# Shaping a nanobody against a DUF4911 protein

The target is a DUF4911 domain-containing protein from Desulfovibrionaceae.

Target sequence: MAKKRTRKPRPPLPAPSWSSMLYARIDKKYIGMFRFLLEAQDNLGYASVVDNYECILKITFSPHQEREMRAFLKGMQTTIPFEVFERPAT

Starting nanobody, numbered sequentially along its chain: EVQLVESGGGLVQPGRSLTLSCAASGFTIIDYAMGWYRQAPGKQRELVAAIQGDLIVYADSVKGRFTISRDNAKNSIYLQMNSLRPEDTALYYCAATDDYYELAYWGQGTQVTVSS

Here is the predicted structure of the unmutated complex.
Amino acid sequence: MAKKRTRKPRPPLPAPSWSSMLYARIDKKYIGMFRFLLEAQDNLGYASVVDNYECILKITFSPHQEREMRAFLKGMQTTIPFEVFERPAT
Amino acid sequence: EVQLVESGGGLVQPGRSLTLSCAASGFTIIDYAMGWYRQAPGKQRELVAAIQGDLIVYADSVKGRFTISRDNAKNSIYLQMNSLRPEDTALYYCAATDDYYELAYWGQGTQVTVSS
């Protein structure tokens, strides 16, 4: 029998013409708190784990909300140590 | 099966205190982010407090009045709510992240009503 796991439907990776994205390097011990804080923002954006070993999140948001997303991330950096960058490091 | 069961809600007068409890089963809470959200009728759900490891975060509206804590032996988190105000009236939810860092587990909520 399948093991217990929360199987979220694989989000349809929309090919949104208008999505913007940022990346965060964040220690895994803080990823849960990052999720809690992002969930508190009404429909601001999404975060997905790109690489659990490299501790990289991809943050996807509407281009119309870029100012709000960047302000949120800057505010959250005062609480949680993480870096924001425009594309993943190689 | 993962379950989160809240308790401790009720009707209280302004200025009084309540303690909410959230008992977790089906996983050991020490490694997961857990916290409290609340939602009043006609309003958006808002974060109240969250805990992961040694990190604790509070909403500005409750800072100094509410305290979140974790008891690993009882596999539970708590929310001590002091100096309650009518605007604290809401349905309070316990929530936890899963192994994929999604906010996947939610309790059914416990009602807190602060009124004269």

All structures and binding outcomes here are computed predictions, not measurements.

## The CDR3 and CDR2 loops

Binder Y101 touches target I31 and makes a backbone hydrogen bond to R35, while binder A104 has no steady partner. What does Y101W + A104I do?

The design ranks about the same, and the edits are dropped. W101 lies against target I31 and R35, and I104 reaches F36 and E39, so added contact need not bring a gain.

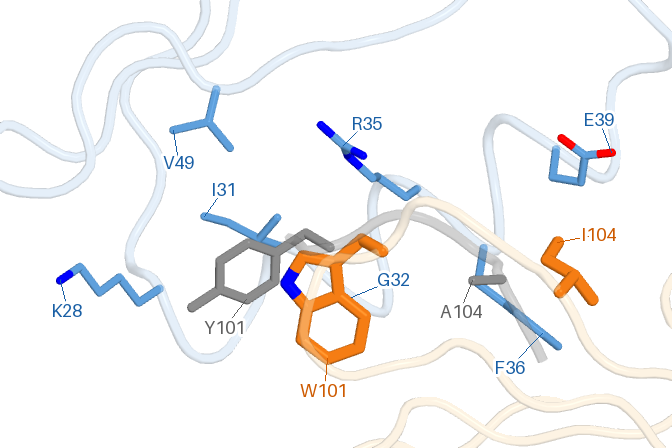
Y101W + A104I near target I31, R35, F36 and E39, with old side chains gray, new ones orange and target residues blue. Here and below, any dashes link polar atoms that lie close in one sampled model; the description keeps to bonds found in a majority of the models.

Binder I51 grazes target M33, and binder L103 rests on target F36 and E39. How does I51R + L103W fare?

It ranks lower and cannot be placed confidently on the target. Either the new charge or the added bulk could be responsible.

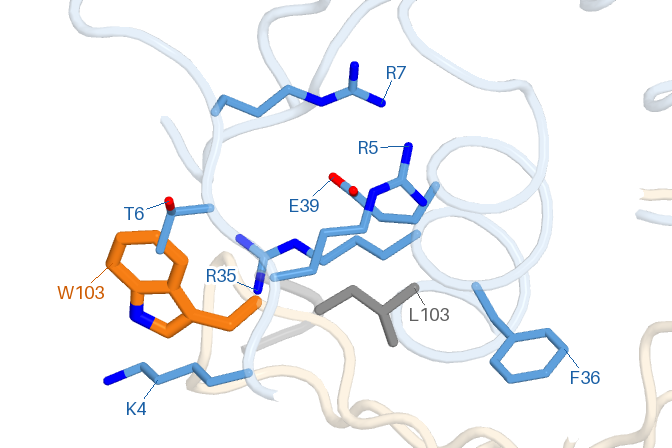
L103W near target K4, F36 and E39.

Binder T97 sits against target G32 and F36, while binder D99 makes no lasting contact. What follows from T97V + D99N?

Computed binding goes up, making this the best design so far. V97 keeps the same partners, and N99 still has none. Valine may suit the nonpolar patch better, or losing a negative charge may help; this step cannot separate the two.

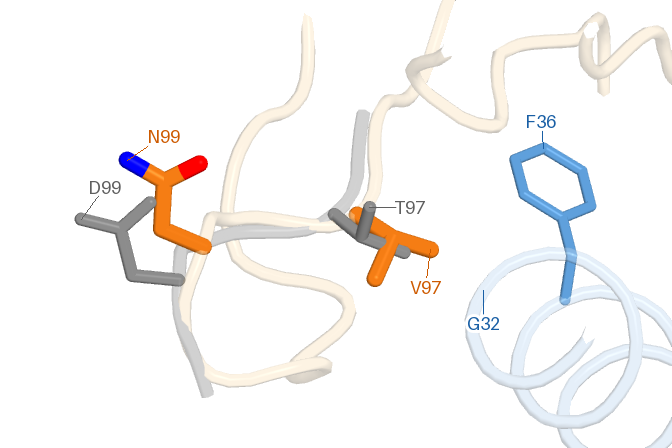
T97V + D99N with target G32 and F36.

Binder V57 touches target L37. What happens with V57S?

The edit is predicted to diminish binding and is discarded. S57 has no steady contact, and binder Y101 loses its contact with target V49. Serine is probably too small and polar to cover the leucine.

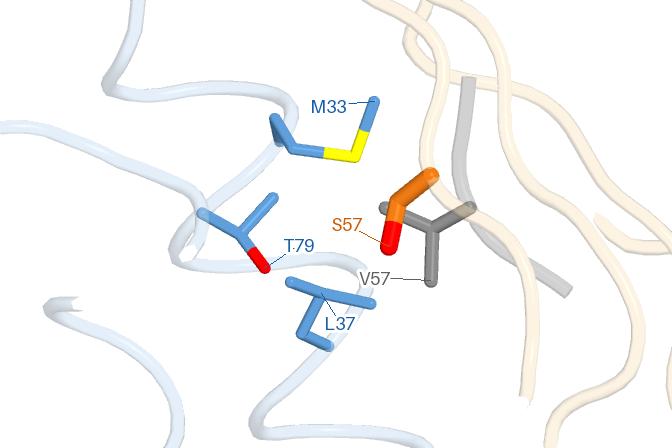
V57S near target M33, L37 and T79.

Binder G35 just brushes target F36, and binder E102 forms a salt bridge with target R35. Where does G35P + E102D rank?

It ranks far lower, with no reliable bound arrangement. Proline may distort the binder's strand, and the shorter aspartate may reach the arginine less easily.

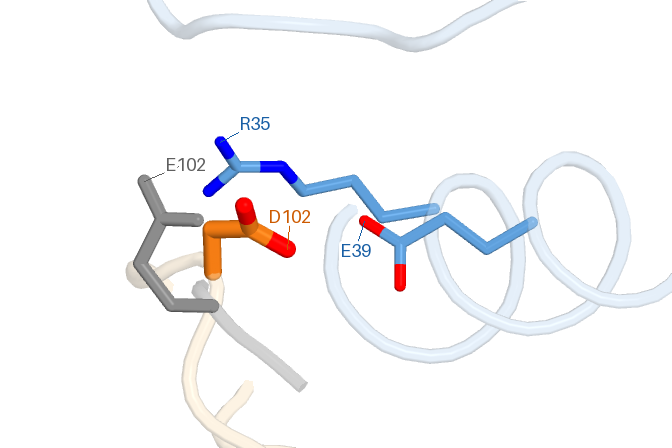
E102D with target R35 and E39.

Binder Q52 hydrogen-bonds to the backbone of target K29 and M33 and leans on M33, while binder V57 covers target L37. What about Q52D + V57G?

This pair is inferior by the score, and its placement is uncertain. Aspartate cannot donate hydrogen bonds as glutamine does, and glycine removes a nonpolar side chain, so either could cost contact.

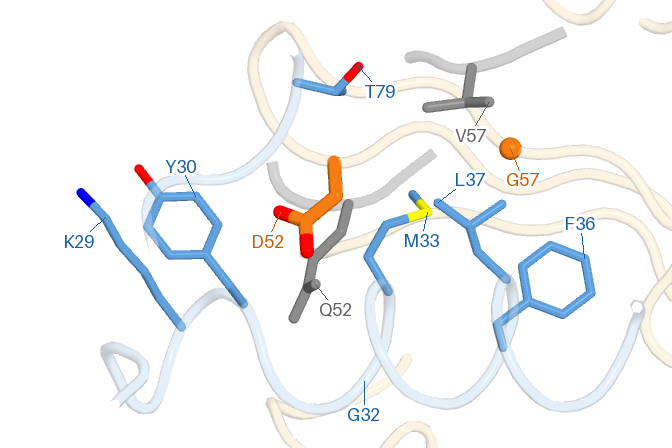
Q52D + V57G near target K29, M33 and L37.

How does E102S fare, given the salt bridge between binder E102 and target R35?

Computed binding holds about level, and the edit is not kept. S102 only grazes R35, and binder Y101 slips off target I31 and V49. The salt bridge appears dispensable.

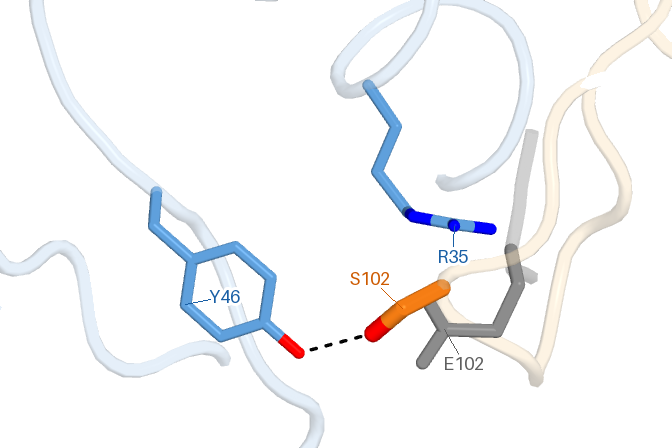
E102S with target R35 and Y46.

## Around target M33 and F36

Binder A50 contacts target M33 and F36, while binder A96 scarcely reaches F36. What comes of A50V + A96V?

The ranking hardly moves, so both alanines stay. The valines keep the same partners in a shifted pose. Binder R45 gains a hydrogen bond to the backbone of target E39, perhaps offsetting contacts lost by binder Q52 and Y101.

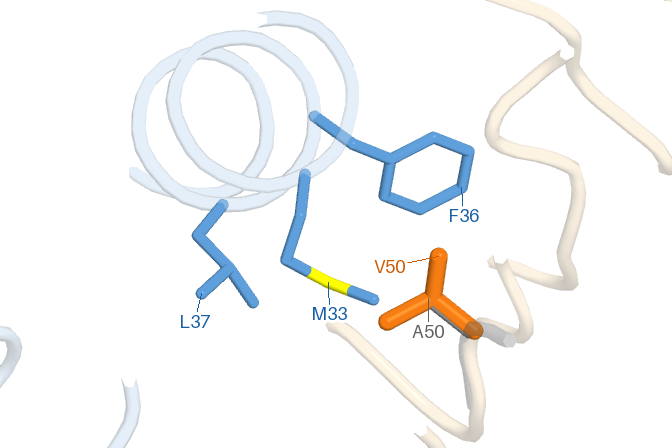
A50V beside target M33, F36 and L37.

Binder L55 nestles among target Y30, M33 and I80, and binder V97 meets target G32 and F36. What does L55W + V97L do?

Computed binding goes down, and no dependable pose emerges. Both side chains grow, so crowding at either site is plausible.

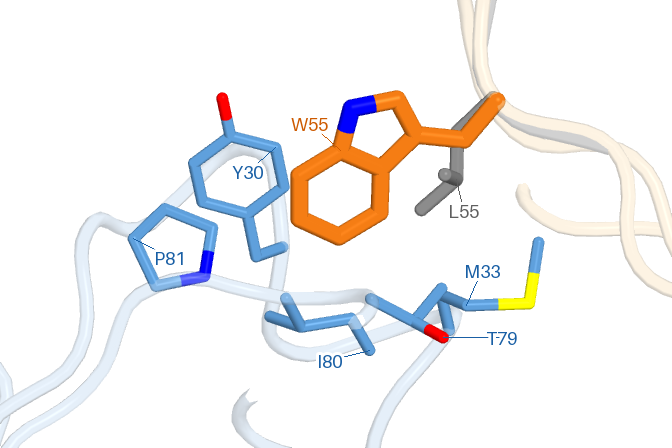
L55W laid onto the earlier design's pose, near target Y30, M33 and I80.

Binder A33 lies against target G32 and F36. How does A33S compare with the best design so far?

It ranks lower, with no trustworthy pose. A hydroxyl may be costly to bury where a methyl group meets the aromatic ring.

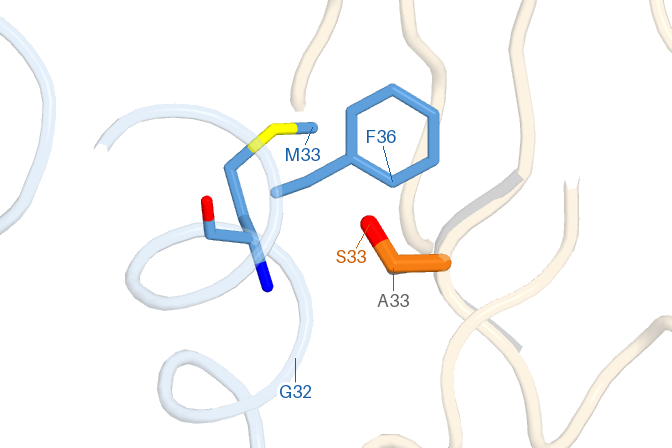
A33S laid onto the earlier design's pose, near target G32, M33 and F36.

Binder G35 makes only glancing contact with target F36. What is the effect of G35V?

It is predicted to diminish binding greatly, and the binder's position becomes uncertain. A branched side chain may take up space that the target's ring needs.

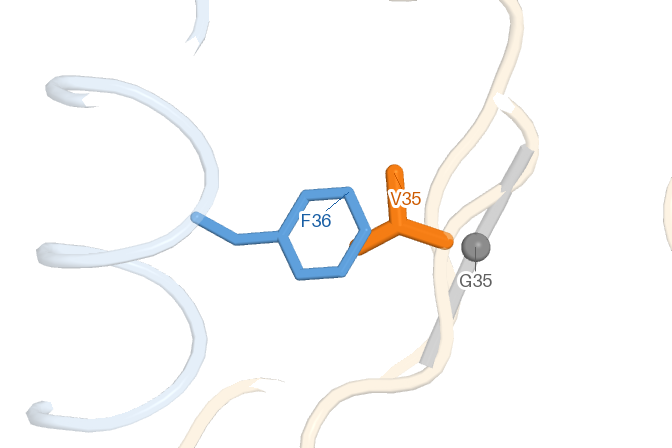
G35V laid onto the earlier design's pose, beside target F36.

Binder L55 touches target Y30, M33 and I80; binder Y101 touches target I31 and V49 and bonds through its backbone to R35. How does L55F + Y101V turn out?

It is comparable by the score and is not adopted. F55 keeps leucine's partners and adds target T79, while V101 retains only the backbone bond. The pose shifts, trading contacts at binder R45 and Q52, so gains and losses may cancel.

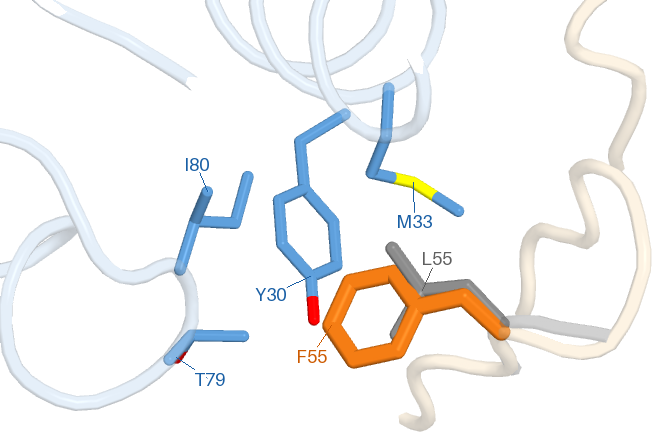
L55F near target Y30, M33, T79 and I80, with the old binder laid onto the new pose.

What happens with G35L, at the binder glycine that skims target F36?

The design ranks lower and lacks a convincing pose. Crowding is again a likely cause, although the drop is milder than with the smaller valine, so size alone does not explain it.

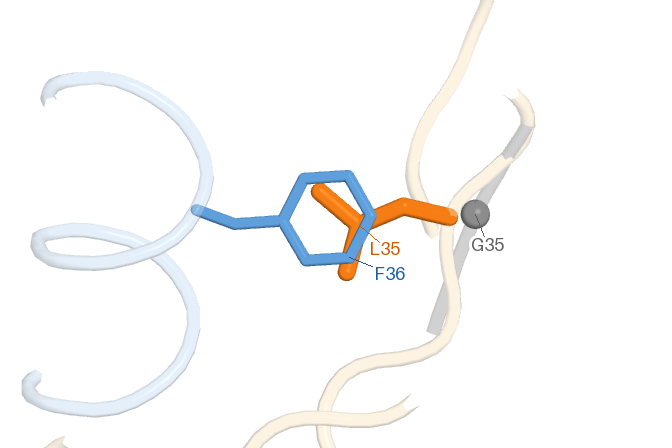
G35L laid onto the earlier design's pose, beside target F36.

Binder Y101 contacts target I31, R35 and V49, and binder L103 lies on target F36 and E39. Where does Y101Q + L103W land?

It ranks about level and is set aside. In a shifted pose, Q101 keeps only the backbone bond to R35, and W103 meets target K4. Tryptophan seems tolerable here, which casts suspicion on I51R in the earlier pairing.

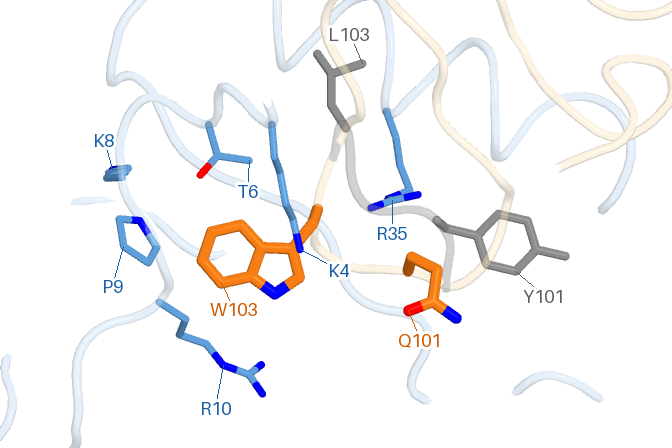
Y101Q + L103W near target K4 and R35, with the old binder laid onto the new pose.

Binder G35 sits at the edge of target F36. What does G35Y bring?

Computed binding falls steeply, leaving no credible pose. Aromatic rings can stack, but there is probably no room for another here.

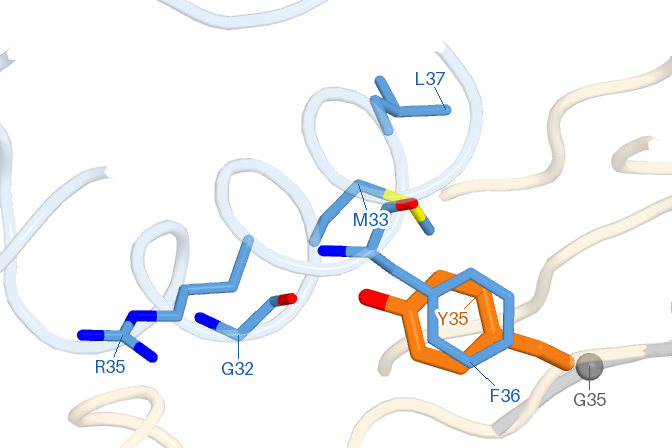
G35Y laid onto the earlier design's pose, near target G32, M33 and F36.

## CDR3 and its target neighbors

Binder D98 has no steady partner, while binder Y101 touches target I31 and V49 and bonds to R35. What results from D98P + Y101N?

The pair ranks far higher and becomes the best design so far. The backbone of P98 hydrogen-bonds to target R35, while N101 lies against target S48 and V49 and bonds to the V49 backbone. Binder A33, L47 and N99 also gain contact with target M33, L37 and I31, respectively. Proline may stiffen the loop while asparagine ties it to the target's strand, but neither edit is tested alone.

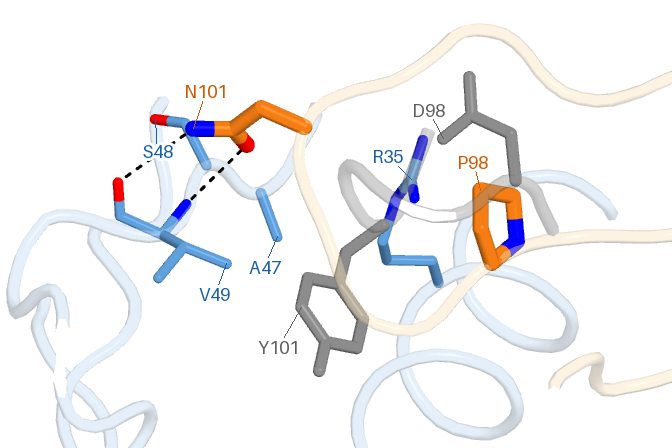
D98P + Y101N near target R35, S48 and V49, with the old binder laid onto the new pose.

Binder Y100 hydrogen-bonds through its backbone to target R35. What does Y100D change?

It is predicted to boost binding and is carried forward. D100 makes the same bond, so the contacts do not explain the gain. A negative charge near the arginine may contribute.

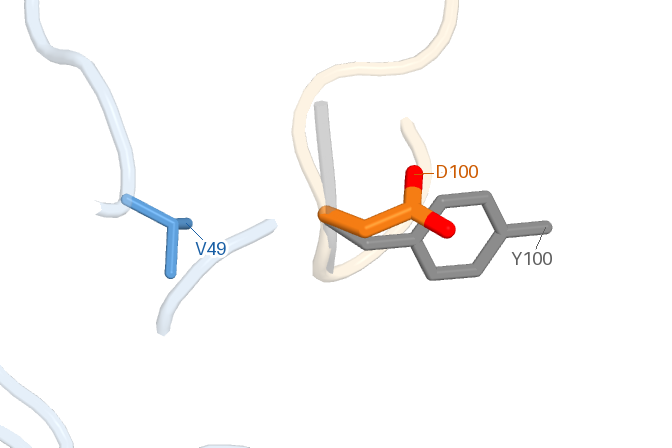
Y100D with target V49, with the old binder laid onto the new pose.

Binder L103 now rests on target K4. How does L103Q fare?

Computed binding is essentially unchanged, and leucine stays. Q103 has no steady partner, suggesting that the contact with K4 matters little.

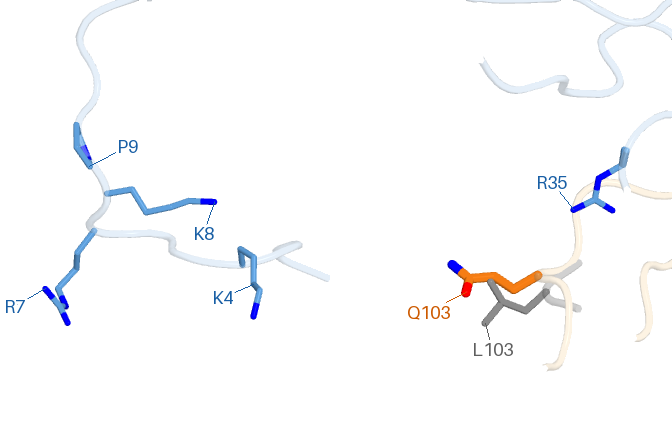
L103Q near target K4, R7 and R35.

## The whole interface

The best design overall carries T97V + D98P + D99N + Y100D + Y101N. It ranks far higher than the start, and its interface is predicted with moderate confidence.

Final sequence: EVQLVESGGGLVQPGRSLTLSCAASGFTIIDYAMGWYRQAPGKQRELVAAIQGDLIVYADSVKGRFTISRDNAKNSIYLQMNSLRPEDTALYYCAAVPNDNELAYWGQGTQVTVSS

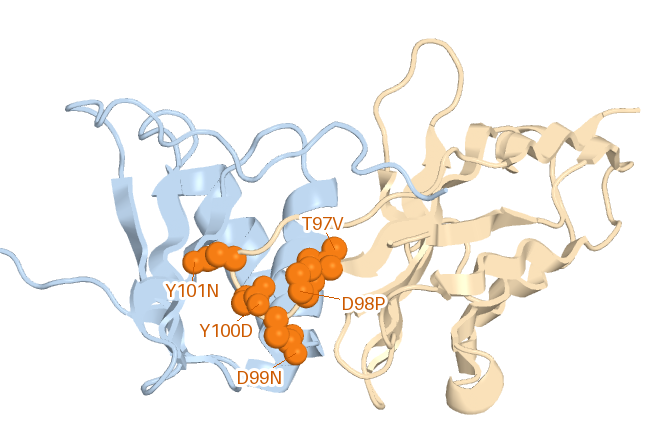
The final complex, with the target pale blue, the binder pale orange and side chains that differ from the start as orange spheres.

The predictions favor a close, largely nonpolar fit around the target's helix at G32, M33, F36 and L37. Binder A33, A50, A95 and V97 supply compact side chains, L55 and V57 add hydrophobic cover, and the Q52 amide bonds to the target's backbone. Framework Y37, R45 and L47 extend the interface over target F36, L37 and E39, though no step tests them.

In CDR3, the predictions favor proline at 98 together with asparagine at 101, then aspartate at 100. This loop holds target R35 through backbone bonds and reaches the strand at S48 and V49. The side chains at binder 102 and 103 appear less important.

Above all, the predictions favor keeping glycine at binder 35, where every replacement tried ranks lower. They also disfavor serine at 33 or 57 and, with the blame less certain, the pairs I51R + L103W, Q52D + V57G and L55W + V97L.